Target, a flavodoxin from Neptunomonas: MASVKFLVGSTYGNAQQVAEDASDQFADLGHLVKVISRPTIDDILASDTEVVIICSATIGEGEIPDSLLPFHSQLSDQFPLLSHIKYGVIALGDSSYDNFADGGRQMDELMTELKAVAVQDMLIIDACETPDPEEAVIEWMSLLHQKI

Starting antibody Fv, heavy chain (HC) and light chain (LC): VH: EVQLQESGPSLVKPSQTLSLTCSVTGDSITKLARSWIRKFPGNKLEYMGYIDLEGETYYHPSLKSRISITRDTSKNQHYLQLSSVTTEDTATYYCANNVRNYWGEGTLVTVSA VL: DIVLTQSPATLSVTPGDSVSLSCRASQSVDNSLHWYQQKSHESPRLLIKYVSSLQSGIPSRFSGSGSGTDFTLSINSVETEDFGMYFCQQRYYLIRTFGGGTKLEIK

Computed backbone of the complex, before any changes:
């Protein structure tokens, strides 16, 4: 039983939908869940924050969506120690483009740099190569539940 | 294509146990929580309870002494049992999965002498 | 138990009108408030998750707002297909609850 925040970077709604479905799965498992569409640093620094799941699309040439960019910038500028936070990343991308899933990768790299504890490897949802994105998310979240 | 279908008796006598089956095709019942909801005459919905992907059950407190939700993963089915029924348990019963917005068609169960 | 109180119980309108349906929670449900539609002889259909997230296939005339204990479902320019029952649901607490419903009917 944990307090879990889903932090979303989405442009076309796909990452938002992934976060909402994953949040529903965790709520069904008895976790306290919150989906935050335009996160800021205060959302992770709040005293009730235990687990953070970052759901990020990738835009342009491998960039973080506008809705998540302030969060990334604030963390980079303030550089807080996050060693008490467990996290995971769900990265959406399309492997037909260079730098696919780099929005999620940039977030994973920053969280590791801030000493947050990755619960498991980043999930990559590849529009070209992932045959059942919904099933992949369900399975990844089920494994994450066992580790928190 | 995911489909959920309720089956069981449409008429149950007071004091008996109501038993319903939800048969699921196109999805595994062990992936997500499986729930039972009922709609009373007068259009009120009640979330009765659910069984999670690990097999743990969660019941509405008003029903806790009378309700049992179970599953058989080899048949891909989950079940509702409601004991000691009264005429106030007359309702349309649905099985559902809220995460994927899949609901059965519902089955009307009438509790009458 | 979390009680969700929907008002009005019945809302009679002419197609083309814009309407708002209220859902009030007895204690905070944060943003875990969802909206369903149920037409006669159909199963409930999810319209909106997490206050304002419109689900796939739902017309853009539907929108949601609110936070904490006060929530609103809005329909801009009601169409004849929109008549039926509307329910809010909270999923913040382990045992989920539905509101009592609002019937949207033709005037």
């Amino acid at each position: 039983m944990a307090s879990v925040k889903f932090l979303v970077g989405s442009t076309y709604g796909n990452a938002q939908q992934v976060a909402e479905d994953a949040s529903d799965q965790f709520a069904d498992l008895g976790h306290l869940v919150k989906v935050i569409s335009r996160p800021t640093i205060d959302d992770i620094l709040a005293s009730d924050t235990e687990v953070v799941i970052i759901c990020s699309a990738t835009i342009g040439e491998g960039e973080i969506p506008d809705s998540l960019l302030p969060f990334h910038s604030q963390l980079s500028d303030q550089f807080p120690l996050l060693s008490h936070i467990k996290y995971g990343v769900i990265a959406l991308g399309d492997s037909s483009y260079d730098n696919f899933a780099d929005g999620g990768r940039q977030m994973d790299e920053l969280m590791t740099e801030l000493k947050a504890v990755a619960v498991q490897d980043m999930l990559i949802i590849d529009a070209c190569e992932t045959p059942d994105p919904e099933e992949a998310v369900i399975e990844w979240m089920s494994l994450l539940h066992q580790k928190i | 294509e995911v489909q959920l279908q309720e089956s069981g008796p449409s008429l149950v006598k007071p004091s008996q146990t109501l038993s319903l089956t939800c048969s699921v095709t196109g999805d595994s019942i062990t992936k997500l929580a499986r729930s039972w909801i009922r709609k009373f005459p007068g259009n009120k919905l009640e979330y009765m309870g659910y069984i999670d992907l690990e097999g743990e059950t969660y019941y509405h407190p008003s029903l806790k002494s009378r309700i049992s939700i179970t599953r058989d993963t080899s048949k891909n089915q989950h079940y509702l049992q409601l004991s000691s029924v009264t005429t106030e348990d007359t309702a349309t019963y649905y099985c559902a999965n809220n995460v994927r917005n899949y609901w059965g068609e519902g089955t009307l169960v009438t509790v009458s002498a | 138990d979390i009680v969700l109180t929907q008002s009005p119980a019945t809302l009679s309108v002419t197609p083309g009108d814009s309407v708002s349906l209220s859902c009030r929670a007895s204690q905070s449900v944060d943003n875990s408030l969802h909206w369903y539609q149920q037409k006669s002889h159909e199963s409930p259909r999810l319209l909106i998750k997490y206050v304002s997230s419109l689900q796939s296939g739902i017309p853009s005339r539907f929108s949601g707002s609110g936070s904490g204990t006060d929530f609103t479902l809005s329909i801009n320019s009601v169409e004849t297909e929109d008549f039926g029952m509307y329910f809010c649901q909270q999923r913040y607490y382990l045992i989920r609850t539905f509101g009592g419903g609002t019937k949207l009917e033709i005037k």

The site centres on an acidic target helix bearing E20, D21, D24 and D28. It extends to the strand from L32 to V35 and to a second helical stretch that includes E134, E135, I138, H145 and Q146. Residues marked HC or LC belong to the antibody and are numbered sequentially along each chain; unmarked residues belong to the target. Nothing here is measured: all structures and binding effects are computed.

The first mutant is HC R100F + LC Y50K + LC Q55L. HC R100 forms salt bridges with D21 and E134, LC Y50 lies against E20 and V35 and hydrogen-bonds to S23 and D24, and LC Q55 grazes Q17 and E20. The mutant is predicted to bind far more weakly than the starting sequence, with no reliable placement on the target. Losing both a charge partner for the acids and a well-connected ring is a plausible cause.

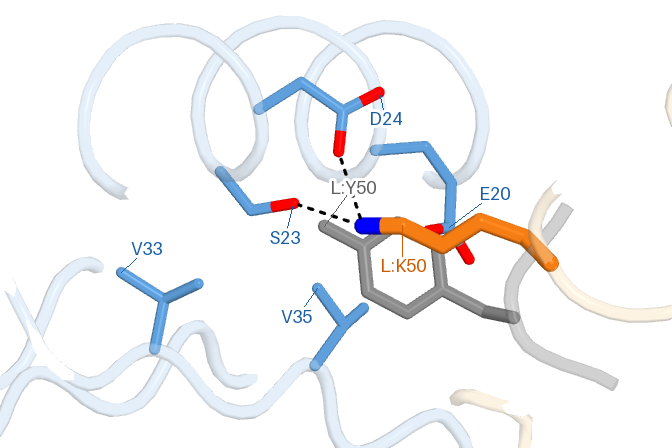
LC Y50K near E20, S23, D24 and V35, with the old side chain gray, the new one orange and target residues blue. The close-ups each come from a single predicted structure, whose polar contacts are dashed; some don't hold up in repeat predictions, and the text doesn't count them.

HC L53K + LC Y92R replaces a leucine resting on L29 and a tyrosine that just reaches L32. The modelled interaction gets much weaker, and the pose is uncertain. Both replacements put a charge beside a target leucine, which may be unfavorable even on a generally acidic surface.

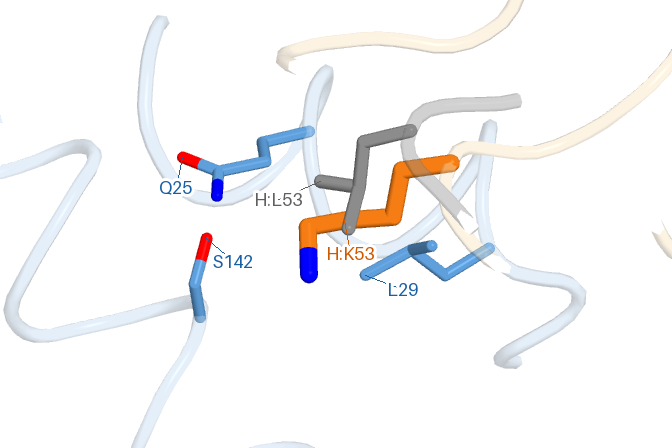
HC L53K with Q25, L29 and S142.

HC Y50S + LC Y50N changes a tyrosine in each chain. HC Y50 leans on D28 and hydrogen-bonds to its backbone, while LC Y50 spans the helix and V35. This pair scores far below the parent sequence and yields no dependable complex. Serine and asparagine can hydrogen-bond, but probably lack the reach and surface of the rings.

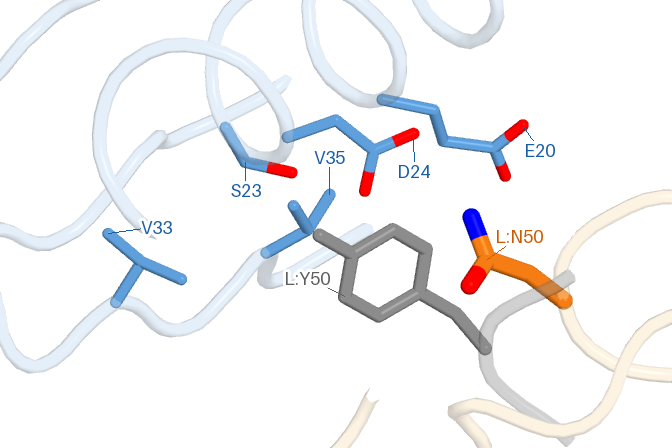
LC Y50N beside E20, S23, D24 and V35.

In HC A33P + HC V99M, the original alanine sits against D28 and the valine against D21 and D24. The combination is expected to reduce affinity sharply, leaving the binding mode unresolved. Proline could distort CDR-H1, or the longer methionine could crowd the helix.

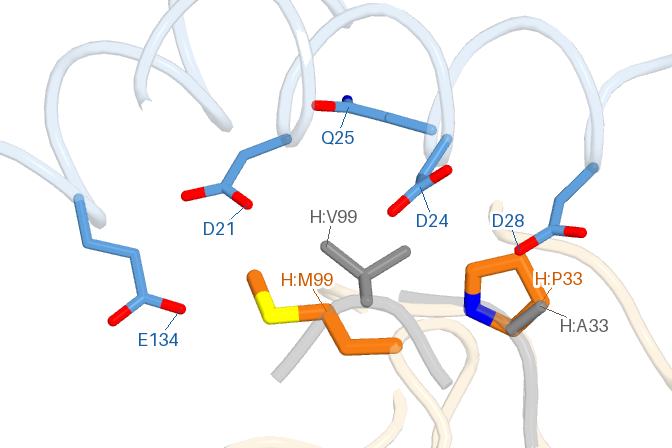
HC V99M and HC A33P with D21, D24, Q25 and D28.

LC Y50R + LC Y92L alters the tyrosine at S23 and D24 along with the one at the edge of L32. The result is a much poorer predicted binder without a settled pose. Arginine might seem suited to the nearby acids, but it may be unable to reproduce the fit of tyrosine.

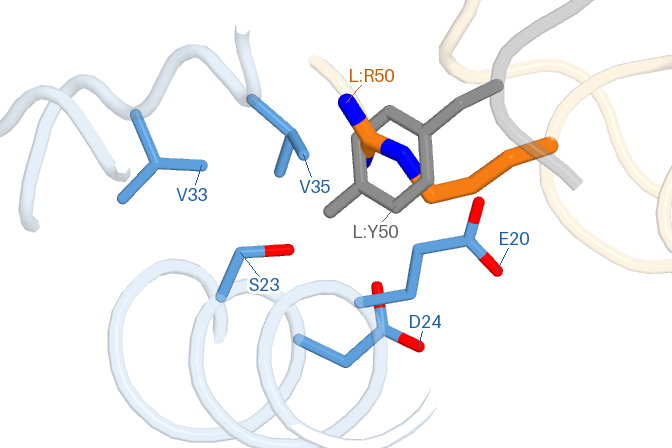
LC Y50R among E20, S23, D24 and V35.

HC D52E + LC V51A involves an aspartate that contacts L29 and a valine with no persistent target contact. This mutant is predicted to bind more tightly and becomes the parent sequence. HC E52 only brushes D28 and L29, and LC A51 makes no lasting contact. Elsewhere, LC Y92 settles against L32, while HC R100 stops packing on E134. The loops may have adjusted slightly, but the contacts do not clearly explain the gain.

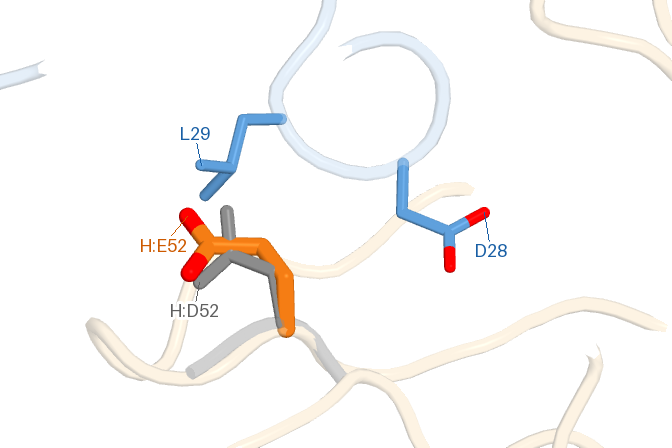
HC D52E next to D28 and L29.

Next comes HC K31R + HC N98Y + LC L94D. HC K31 is salt-bridged to E135, HC N98 hydrogen-bonds to D28, and LC L94 skims A27 and G30. The mutant scores well below the parent sequence, a large drop, and cannot be placed with confidence. Since HC R31 keeps the charge, the bulk of HC Y98 or the extra acid near the acidic helix may be more suspect.

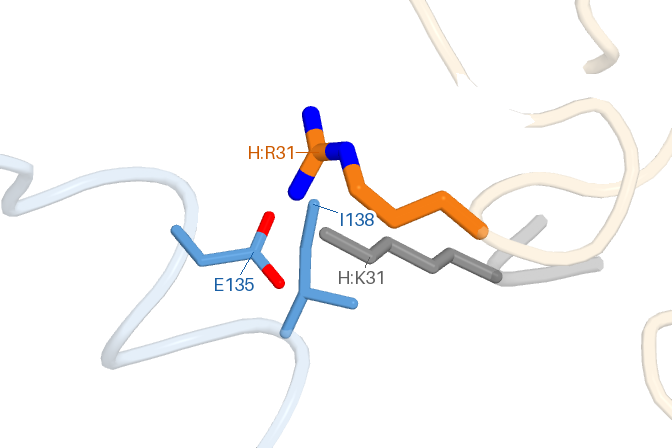
HC K31R laid onto the parent pose, with E135 and I138.

HC R100K + LC Y50W keeps a base and an aromatic ring in place. In the current parent sequence, HC R100 pairs with E134 and E135, and LC Y50 retains its hydrogen bonds to S23 and D24. Predicted binding is far weaker. HC K100 still forms salt bridges, with D21 and E134, and LC W50 still covers E20 and V35. However, the hydrogen bonds to S23 and D24 disappear, as does the packing of LC Y92 on L32. This suggests a role for the tyrosine hydroxyl, although the lysine may share the cost.

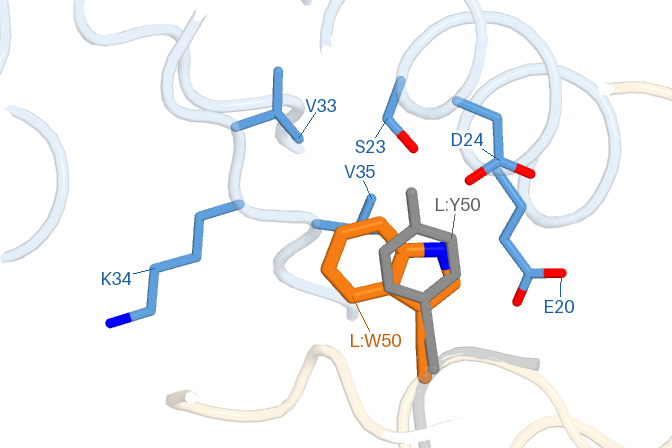
LC Y50W with E20, S23, D24 and V35.

HC L53Q + HC E56K changes the leucine on L29 and a glutamate that has no regular contact with the target. The pair is expected to enhance affinity, and both replacements are carried forward. HC Q53 stays against L29 and adds a hydrogen bond to the Q25 backbone, though LC Y92 loses its packing on L32. HC K56 finds no steady partner, but exchanging an acid for a base may help at longer range. The earlier HC L53K mutant may therefore have suffered from its charge or its accompanying replacement, rather than from losing leucine.

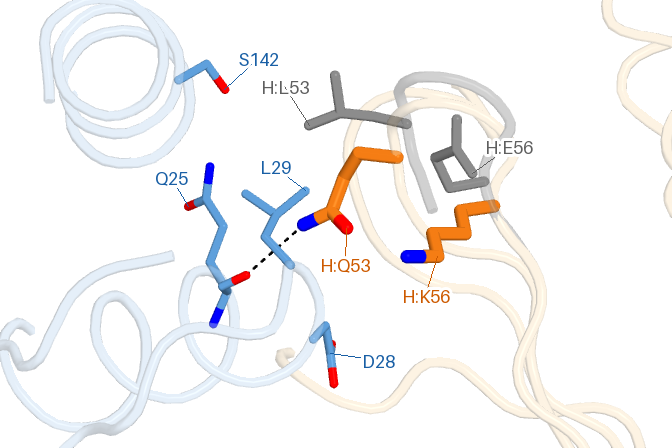
HC L53Q and HC E56K with Q25, D28, L29 and S142.

In HC N98T + LC D30E + LC K49N, the old asparagine now only grazes D24 and D28. LC D30 pairs with K34, and the framework residue LC K49 touches E20 and forms salt bridges with D21 and D24. The modelled interaction gets stronger, making this the new parent sequence. HC T98 packs against D24, LC E30 keeps the K34 salt bridge, and LC N49 hydrogen-bonds to E20. HC R100 trades E135 for D21 and packs on E134 again, while LC Y50 gains packing on S23. Removing the lysine may free D21 for the arginine, but no replacement can be credited alone.

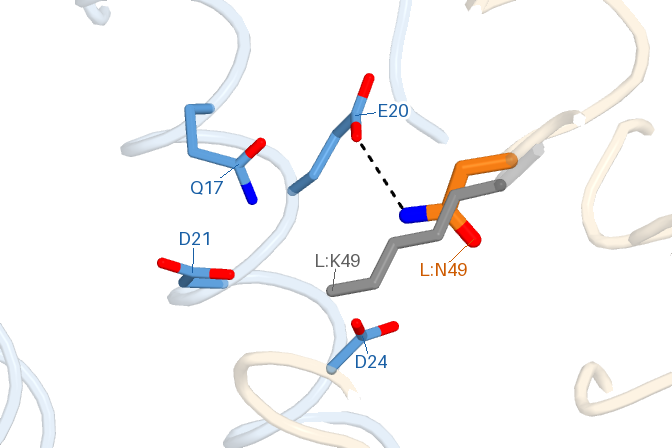
LC K49N near Q17, E20, D21 and D24.

LC L94Y + LC R96Y places two rings in CDR-L3. LC L94 rests on G30, and LC R96 forms a salt bridge with D28 and a hydrogen bond to the A27 backbone. Predicted affinity falls steeply, and no convincing pose emerges. Tyrosine cannot supply the charge that D28 pairs with, and the rings may also crowd the end of the helix.

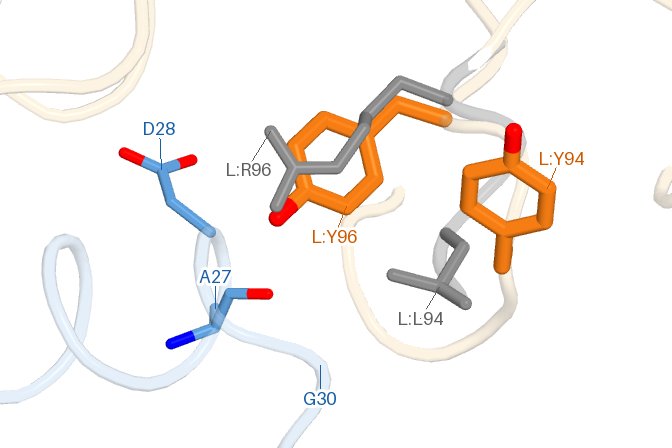
LC R96Y and LC L94Y laid onto the parent pose, with A27, D28 and G30.

HC K31D + HC E54Q + LC R96K alters the partner of E135, the glutamate hydrogen-bonded to H145 and Q146, and the arginine at A27 and D28. It is a far poorer predicted binder than the parent sequence, and its position on the target is unclear. An aspartate facing E135 would likely be repelled, and the other replacements may weaken their own polar contacts.

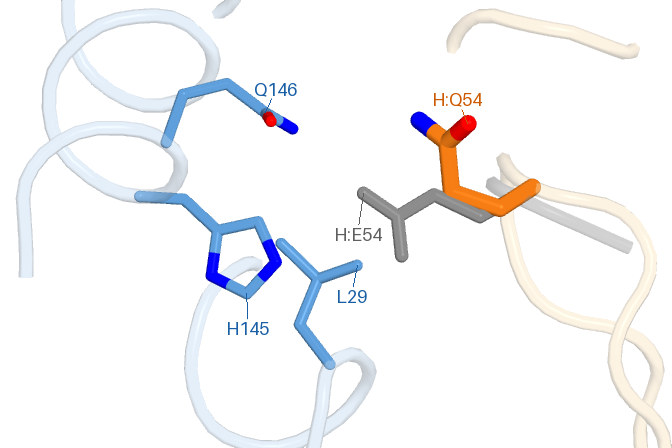
HC E54Q laid onto the parent pose, with L29, H145 and Q146.

LC Y92F + LC R96K changes the same arginine together with the tyrosine, which by now packs on L32 again. The mutant is predicted to bind more weakly. LC F92 preserves the L32 contact, whereas LC K96 scarcely reaches A27 and D28, losing the hydrogen bond and salt bridge. The lysine is thus the likelier cause, as it lacks the length and branched donor group of arginine.

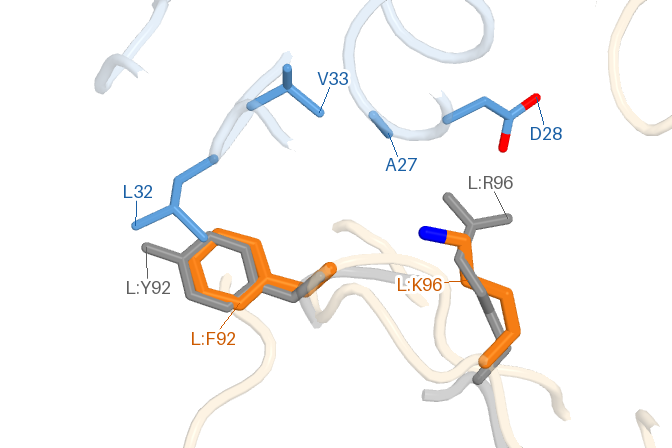
LC Y92F and LC R96K with A27, D28, L32 and V33.

HC K31E + HC Y50K replaces the lysine paired with E135 and the tyrosine on D28. It scores far below the parent sequence, with no trustworthy complex to inspect. Charge repulsion at E135 and loss of the ring against D28 could each contribute.

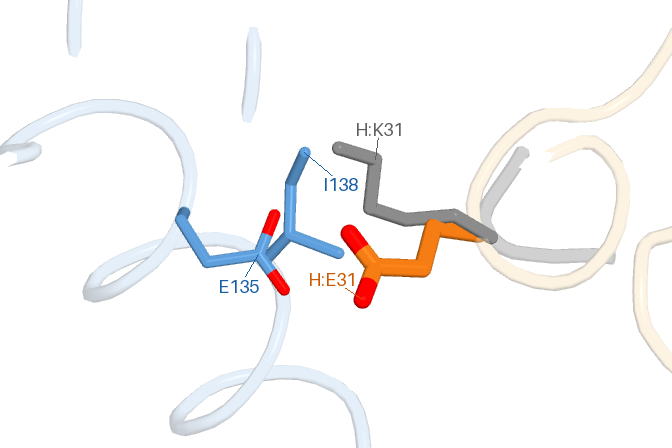
HC K31E laid onto the parent pose, with E135 and I138.

The best design overall carries HC D52E + HC L53Q + HC E56K + HC N98T + LC D30E + LC K49N + LC V51A. It is predicted to bind far more tightly than the starting sequence, with a confidently modelled interface. HC Q53 still rests on L29, although its hydrogen bond to Q25 does not persist.

Final sequence: VH: EVQLQESGPSLVKPSQTLSLTCSVTGDSITKLARSWIRKFPGNKLEYMGYIEQEGKTYYHPSLKSRISITRDTSKNQHYLQLSSVTTEDTATYYCANTVRNYWGEGTLVTVSA VL: DIVLTQSPATLSVTPGDSVSLSCRASQSVENSLHWYQQKSHESPRLLINYASSLQSGIPSRFSGSGSGTDFTLSINSVETEDFGMYFCQQRYYLIRTFGGGTKLEIK

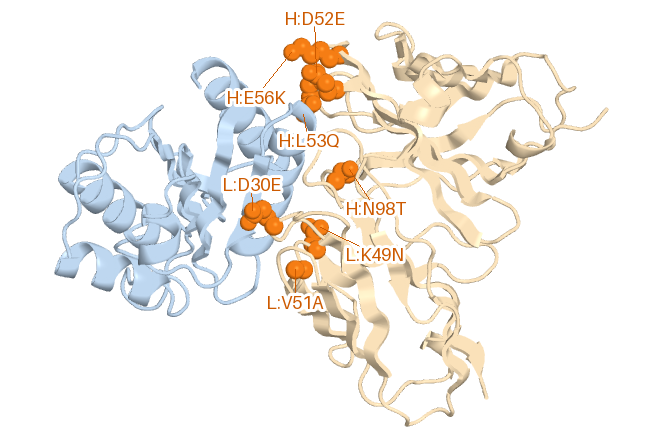
The whole final complex, with the target pale blue, the antibody pale orange and side chains that differ from the start as orange spheres.

For this target, the predictions favor well-placed basic side chains: HC R100 at D21 and E134, HC K31 at E135, LC R91 at D24, and LC R96 at D28 and the A27 backbone. They also favor tyrosine at LC 50, for packing plus hydrogen bonds to S23 and D24, and at HC 50, against D28. Acids fit where the target offers a partner, as LC E30 does at K34 and HC E54 at H145 and Q146. Compact side chains at HC 33, 98 and 99 suit the helix face, and neutral amides are accommodated at HC 53 and LC 49.

The modelled results argue against acids facing E135, new charges beside L29 or L32, added bulk against the helix, and substituting lysine for the arginines at HC 100 and LC 96. Every mutant combines replacements, so these position-by-position preferences remain inferences.